User: The target is a Spore coat protein U/FanG domain-containing protein from Deinococcus.

Target sequence: MKQFLTTALLLSGSALAATSTGTLTINATVNASCTLASTTLNLGNYNFVSGSAGTANLAVTCNVPTLFTVTADNGQNYSGGLRMKHSTLDKYLNYTMVTTPVGFGVGAVPLVGGDFSTDVTVLVTATGAQVASAGTYTDVVTLTLEY

Starting minibinder: GKNFSLADYPPKEVKKNGKEQIKELKDIMKSGYPPEYVLSFLNNAIKSRIKVIRYNKESELKEKTKEIQKVLKKTLKEIIKQLKKYKKKVQ

Backbone model:
């Protein structure tokens, strides 16, 4: 009886059809892709006593959450410091600028139906006690997003 | 530049980024800038962290980024603490 059970198991195994399998490995890569929005910051009226200040937010949108760095150039009117230039005169108004984040930030994903953005925030200050001709002053700063 | 997602960063690097941002915010709070602008910086930092945390929780990346999510939440809690501290100072 034990011999017939062992023989029956071997015969059952040998009656099965043979099969063969292979594998296909499929690879893809998703790279980060980010944009930095542009904007205009209006400081409004310059006050001799208190100066003027303002903030701007520039949206960073990425396809996936991504670490990024932001740098700013010296604008178009730099001379020992950041300056805005009068529209018609060879006159300048000094200012300072701070960006947040400094170094790394975290980019956001565009989401449907939400107020979701990651911002580079800029604070600009034109300090008081500057003797300035009346008129409009402007500078252009280029921000570079690296990711 | 670098072309990879947050899921590809070691949690230690994400932690370093959070510490650097907190240091920056502390320096701005000491700067003498008008309080409304400093509050704008703090609020924007909070909003950004919340958005990234929500995305990672709700995406297929949830398990890959589990340690990074812990680091992001810890940084968020610290930024909120700094906001509360600053509000008391400038009341």
């Amino acid at each position: 009886m034990k011999q017939f059970l062992t023989t029956a198991l071997l015969l059952s195994g040998s009656a099965l059809a043979a099969t063969s399998t292979g594998t296909l490995t499929i690879n893809a890569t998703v790279n980060a892709s980010c944009t930095l929005a542009s904007t205009t910051l209006n400081l409004g009226n310059y006050n001799f006593v208190s100066g003027s200040a303002g903030t701007a937010n520039l949206a960073v949108t990425c396809n996936v959450p991504t670490l990024f760095t932001v740098t700013a150039d010296n604008g178009q009117n730099y001379s020992g410091g950041l300056r805005m230039k009068h529209s018609t005169l060879d006159k300048y108004l000094n200012y300072t600028m701070v960006t947040t984040p400094v170094g790394f930030g975290v980019g956001a994903v565009p989401l449907v139906g939400g107020d979701f953005s990651t911002d580079v925030t800029v604070l600009v200050t034109a300090t008081g006690a500057q003797v300035a001709s009346a008129g409009t002053y402007t500078d252009v700063v280029t921000l570079t997003l690296e990711y | 530049g670098k072309n990879f997602s947050l899921a590809d960063y070691p949690p230690k690097e994400v932690k370093k980024n959070g510490k650097e941002q907190i240091k920056e915010l502390k320096d701005i709070m000491k700067s003498g800038y008008p309080p409304e602008y400093v509050l704008s910086f703090l609020n924007n930092a909070i909003k950004s962290r919340i958005k990234v945390i929500r995305y990672n929780k709700e995406s297929e990346l949830k398990e890959k980024t589990k340690e990074i999510q812990k680091v992001l939440k810890k940084t968020l809690k610290e930024i909120i603490k700094q906001l509360k501290k600053y509000k008391k100072k400038v009341q």

All structures and outcomes here are computed predictions, untested by experiment. What does Tyr37→Phe/Lys51→Met/Arg54→Pro do to the binder?

Model: Predicted affinity decreases. Neither design is placed reliably on the target, so contacts cannot explain this. Proline may disturb helix 2, where all three mutations sit.

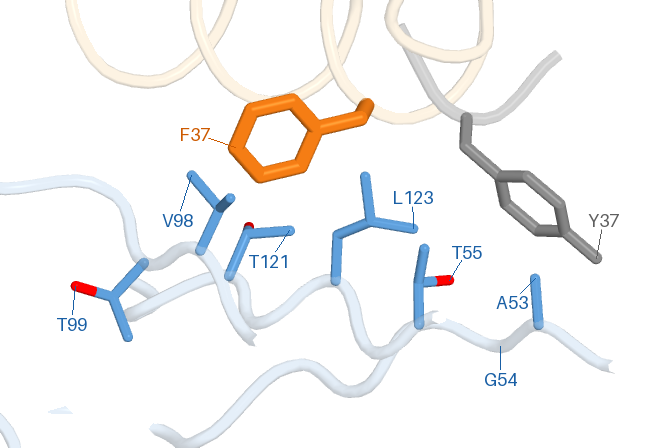
Binder Tyr37→Phe, with the old side chain gray, the new one orange, and target residues including Thr55, Val98 and Leu123 blue. The close-ups each come from a single predicted structure, whose polar contacts are dashed; some don't hold up in repeat predictions, and the text doesn't count them.

User: What about Tyr55→Val, also in helix 2?

Model: This mutant is expected to be a weaker binder, and its position is too uncertain to say why. The starting design remains the parent, meaning the best so far, on which each mutant is built.

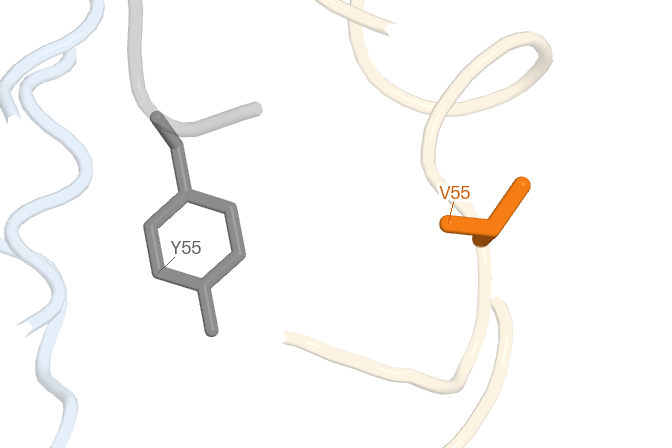
Binder Tyr55→Val, with the old binder overlaid on the new pose and no target residue near enough to draw.

User: And Tyr9→Ser/Phe41→Ser?

Model: The predicted effect is negative. A loop and helix 2 each lose an aromatic ring, but there is no trustworthy binding geometry to interpret.

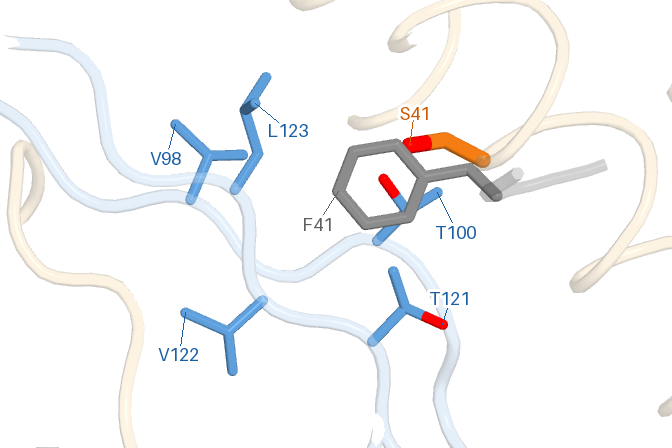
Binder Phe41→Ser near target Val98, Thr100 and Thr121.

User: How does Lys2→Ile/Phe41→Ile/Lys51→Val fare?

Model: It is predicted to bind more weakly. With branched hydrophobic residues in the N-terminal loop and helix 2, the binder's placement stays unresolved, as does the cause.

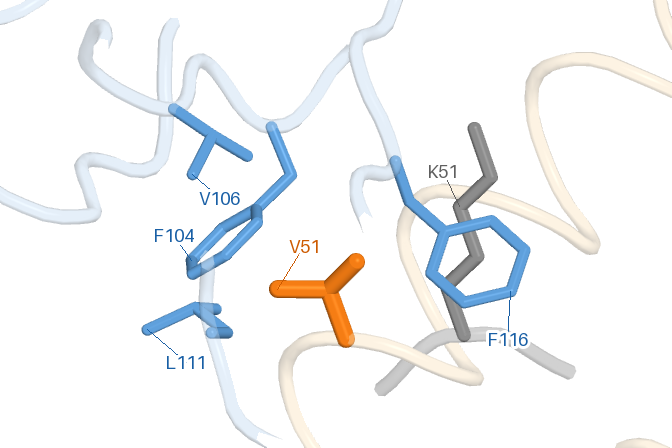
Binder Lys51→Val near target Phe104, Val106 and Leu111, with the old binder overlaid on the new pose.

User: What happens with Phe4→Lys?

Model: The modelled interaction gets much stronger, and this becomes the parent. The binder now adopts a well-defined position, with a backbone hydrogen bond between its loop residue Lys4 and target Thr66. That bond does not require lysine, so the gain may come from a polar side chain suiting the loop's bound shape.

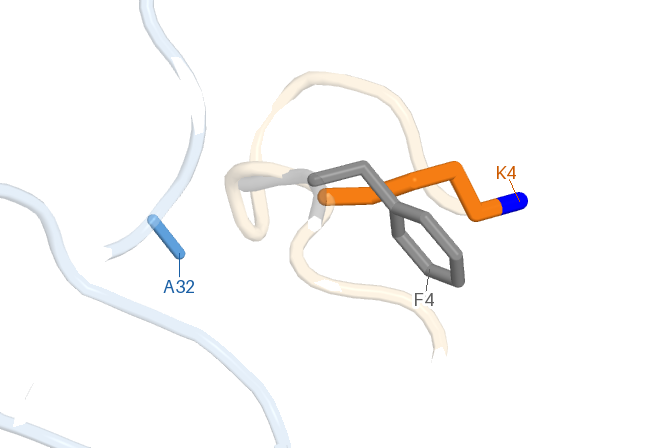
Binder Phe4→Lys near target Ala32.

User: And next door, Asn3→Leu?

Model: Predicted affinity decreases sharply. Binder Asn3 rests against target Asn31 and Tyr147 and pairs its backbone with those of target Ala32 and Tyr147. Leucine merely grazes Asn31. Asparagine probably favors the loop shape that allows this pairing, and it stays.

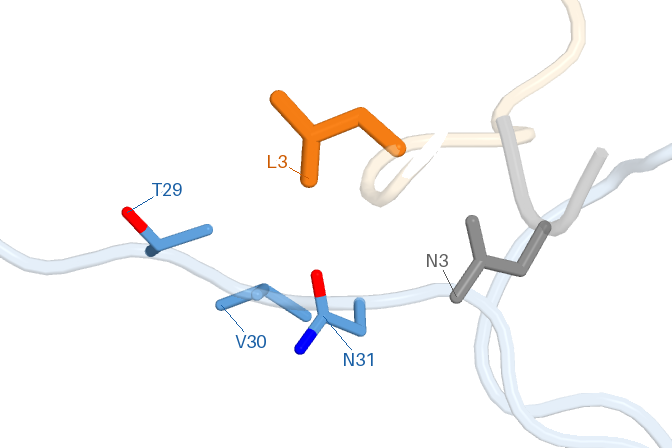
Binder Asn3→Leu near target Thr29, Val30 and Asn31, with the old binder overlaid on the new pose.

User: What does Asn17→Ala/Arg49→Leu do?

Model: The mutant is predicted to bind more tightly, and both mutations carry forward. In helix 1, Ala17 keeps asparagine's contact with target Leu67 but not with target Phe104. In helix 2, Leu49 packs against that phenylalanine, whereas arginine had no lasting contact. Covering the ring with a hydrophobic side chain plausibly helps, though neither mutation is tested alone.

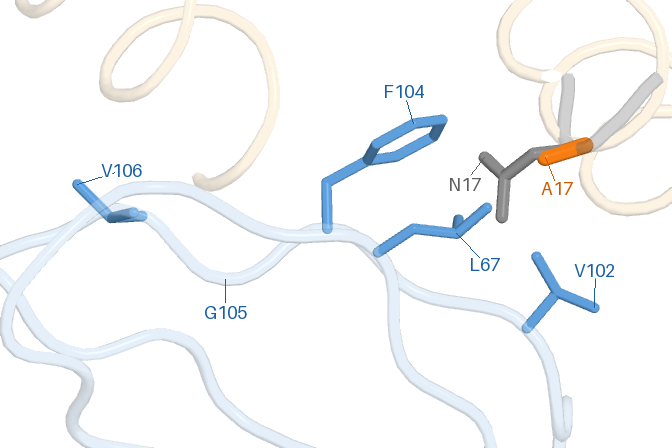
Binder Asn17→Ala near target Leu67 and Phe104.

User: How about Glu24→Lys/Lys51→Thr?

Model: The predicted effect is strongly negative. Binder Glu24, in helix 1, lies along target Thr100, Pro101 and Val102 and hydrogen-bonds to the Val102 backbone; lysine retains only Pro101. In helix 2, Thr51 still touches target Val106 but loses lysine's salt bridge to target Asp115 and its hydrogen bonds to the Asp115 and Ser117 backbones. Losses at either site could be responsible.

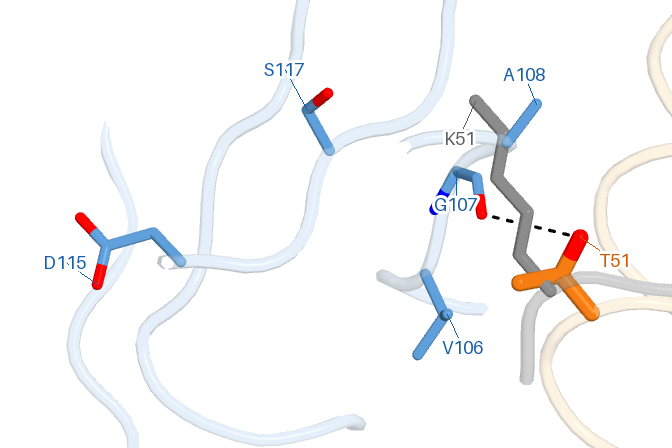
Binder Lys51→Thr near target Val106, Asp115 and Ser117.

User: And Asn56→Phe?

Model: Predicted affinity increases, making this the new parent. Asparagine in helix 2 only brushes target Pro65, while phenylalanine packs against it. Aromatic rings sit well on proline, which likely explains the gain. Binder Leu6 also reaches target Phe104, although binder Lys4 loses its backbone hydrogen bond.

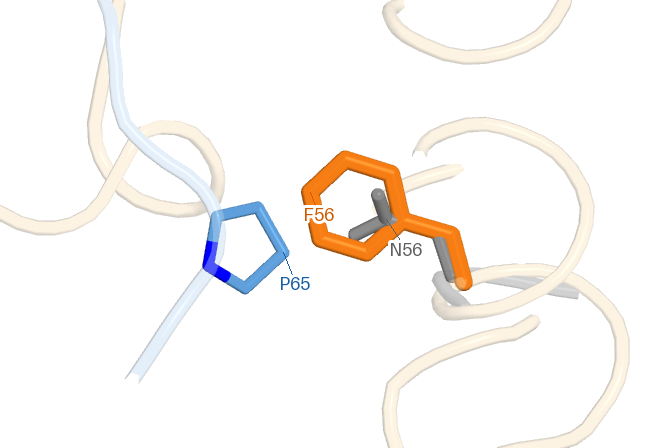
Binder Asn56→Phe beside target Pro65.

User: What comes of Phe41→Pro?

Model: The modelled interaction gets much weaker. Binder Phe41 spans target Val98, Thr99, Thr100, Thr121 and Leu123, while proline reaches only Thr121. Binder Asn44 also loses its hydrogen bond to target Asn57, and binder Lys51 its salt bridge. Proline cannot donate a helical hydrogen bond, so it may distort helix 2.

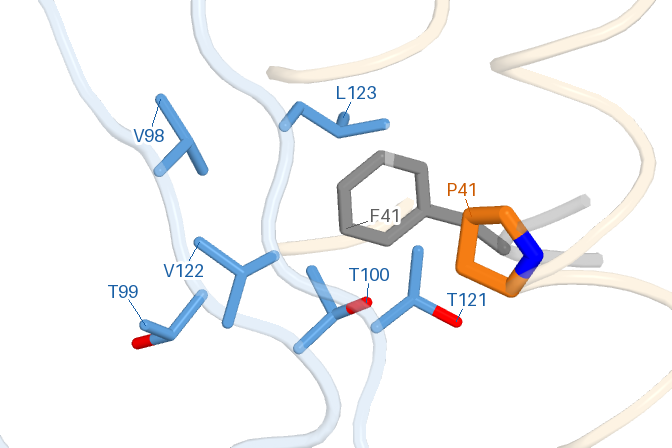
Binder Phe41→Pro near target Val98, Thr121 and Leu123.

User: What about Lys4→Arg/Ala17→Val?

Model: This is expected to be a weaker binder. Its Arg4 regains the backbone hydrogen bond to target Thr66, where lysine only skims target Ala32. Its Val17 touches target Leu67 and Phe104, as alanine does in the current parent. These contacts do not account for the decline.

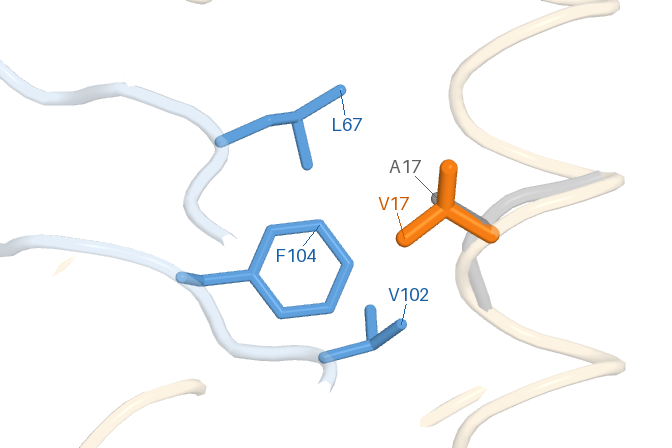
Binder Ala17→Val near target Leu67, Val102 and Phe104.

User: And Gln21→Thr/Glu24→Tyr?

Model: Predicted affinity is essentially unchanged, so the parent stays. In helix 1, Thr21 only grazes target Phe104, which glutamine packed against. Binder Tyr24 lies on target Pro101 and Val102 without glutamate's hydrogen bond, and binder Phe41 leaves target Thr100. The hydrogen bond seems dispensable here, perhaps because the tyrosine ring compensates.

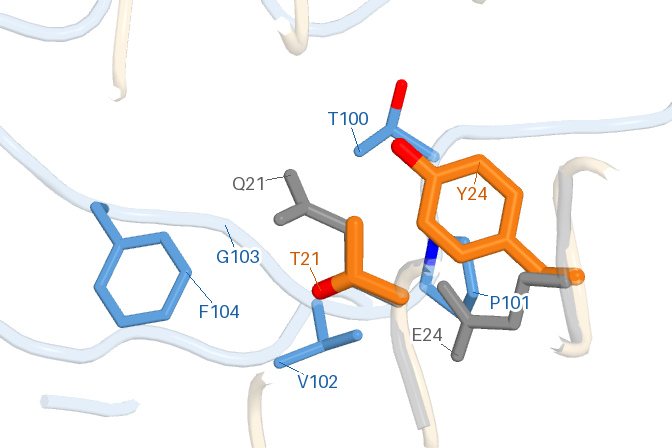
Binder Gln21→Thr/Glu24→Tyr near target Pro101, Val102 and Phe104.

User: How does Phe41→Leu compare?

Model: It is predicted to bind more weakly. Of the patch that phenylalanine covered, leucine keeps only target Thr121. Binder Tyr37 shifts from target Ala53 and Gly54 toward Val98 and Thr121, apparently without making up the difference.

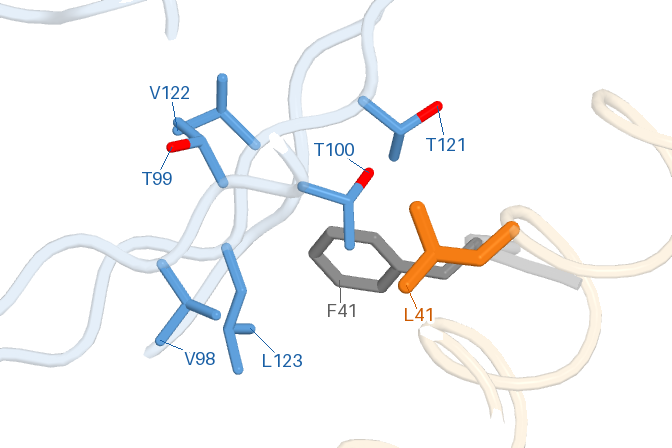
Binder Phe41→Leu near target Val98, Thr100 and Thr121.

User: What does Lys2→Val/Gly18→Val give?

Model: Predicted affinity decreases greatly. Binder loop position 2 hardly meets the target either way. In helix 1, Val18 sits against target Phe104 more fully than glycine did, but binder Ala17 loses that ring, and binder Glu24 loses target Thr100 and its hydrogen bond to Val102. Despite new contacts elsewhere, the added bulk may displace the helix, though the two mutations cannot be separated.

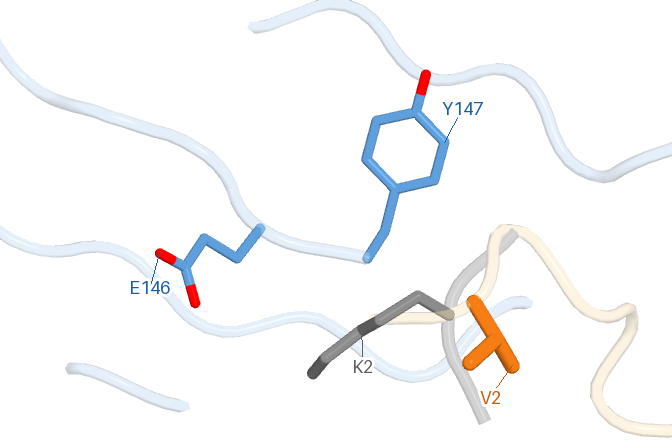
Binder Lys2→Val near target Glu146 and Tyr147.

User: And Tyr33→Phe/Phe41→Arg?

Model: The modelled interaction gets weaker. Either ring at binder loop position 33 covers target Val98 and Leu123. Binder Arg41 touches and hydrogen-bonds to target Thr100 but abandons the rest of phenylalanine's patch, and binder Ala17 and Glu24 again lose contacts. A long, charged side chain may fit this uncharged surface poorly.

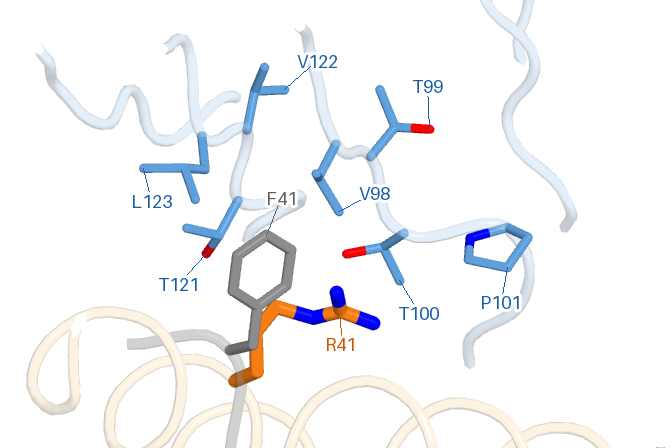
Binder Phe41→Arg near target Val98, Thr100 and Thr121.

User: What happens with Tyr9→Leu/Tyr37→Phe/Phe41→Ser?

Model: The predicted effect is positive, and all three enter the parent. In the binder's loop, Leu9 keeps tyrosine's contact with target Leu67. Binder Phe37 gives up tyrosine's hydrogen bond to the target Ala53 backbone, retains target Thr55 and Leu123, and adds Val98, Thr121 and Val122. Binder Ser41 scarcely reaches the target, while binder Gln21, Ile28 and Pro34 gain contacts.

Phe37 may be taking over space vacated by the binder's old Phe41 ring. Both helix 2 mutations appeared separately in earlier unfavorable mutants, so their value may depend on each other or on the parent.

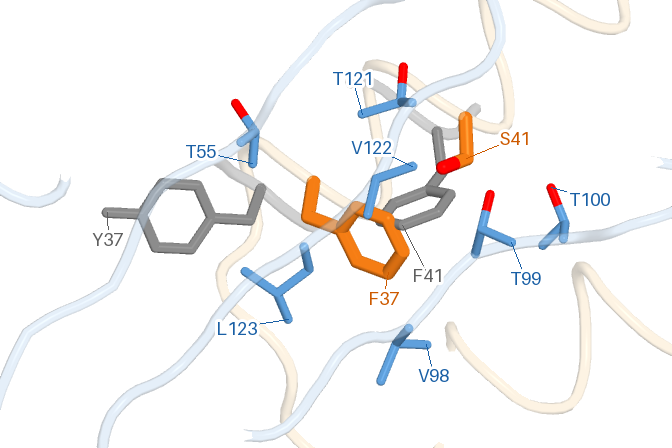
Binder Tyr37→Phe/Phe41→Ser near target Thr55, Val98, Thr121 and Leu123.

User: What about Phe37→Glu/Ser40→Asn/Ile80→Leu?

Model: This mutant is expected to be a far weaker binder. Its Glu37 touches target Gly54 and Leu123 and hydrogen-bonds to target Thr125, but leaves most of the surface the ring covered. Its Asn40 loses serine's hydrogen bond to target Thr121. Position 80, in helix 3, has no persistent target contact either way, so the helix 2 mutations are the likelier cause.

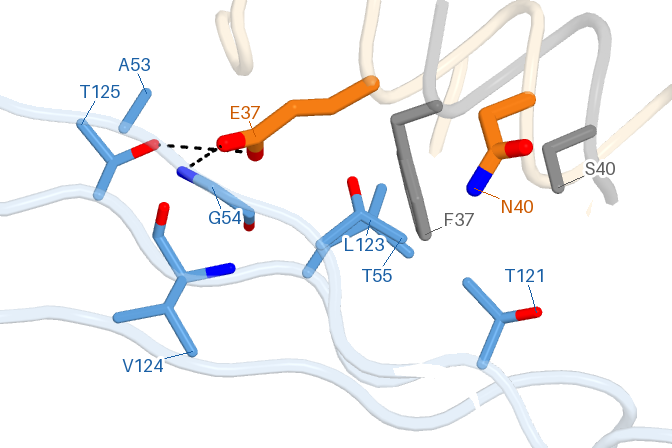
Binder Phe37→Glu/Ser40→Asn near target Gly54, Thr121, Leu123 and Thr125.

User: Which design ranks best overall?

Model: The one carrying Phe4→Lys/Tyr9→Leu/Asn17→Ala/Tyr37→Phe/Phe41→Ser/Arg49→Leu/Asn56→Phe. It is predicted to bind far more tightly than the start, with a confidently modelled interface.

Its sequence: GKNKSLADLPPKEVKKAGKEQIKELKDIMKSGYPPEFVLSSLNNAIKSLIKVIRYFKESELKEKTKEIQKVLKKTLKEIIKQLKKYKKKVQ

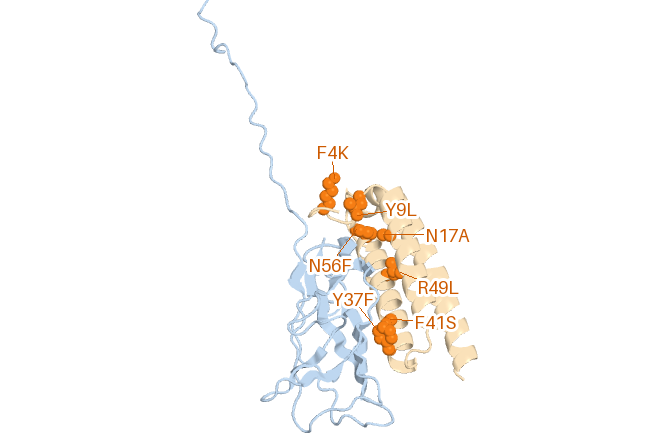
The whole complex, with the target pale blue, the binder pale orange and side chains that differ from the start as orange spheres.

User: What does this target want from a binder?

Model: The predictions favor hydrophobic packing supported by hydrogen bonds. In the binder's N-terminal loop, they favor asparagine at 3 and lysine over phenylalanine at 4, with the Asn3 and Leu6 backbones pairing with target loops. Target Phe104 is covered by binder Leu6, Gln21, Leu49 and Leu72, and target Pro65 by binder Val52, Tyr55 and an aromatic ring at 56.

The target strands around Val98, Thr121 and Leu123 appear to want a ring too, either binder Phe41 or, in the best design, Phe37 beside a small Ser41. Polar binder residues complete the interface: Ser40 and Asn44 hydrogen-bond to target Thr121, Ser48 to target Thr118, and Glu24 to the target Val102 backbone.

The predictions disfavor proline in the binder's helix 2, leucine at 3, and replacing Phe41 with leucine alone. Less certainly, because these came with other mutations, they argue against extra bulk at binder positions 17 and 18, lysine at 24, glutamate at 37, asparagine at 40, and giving up Lys51.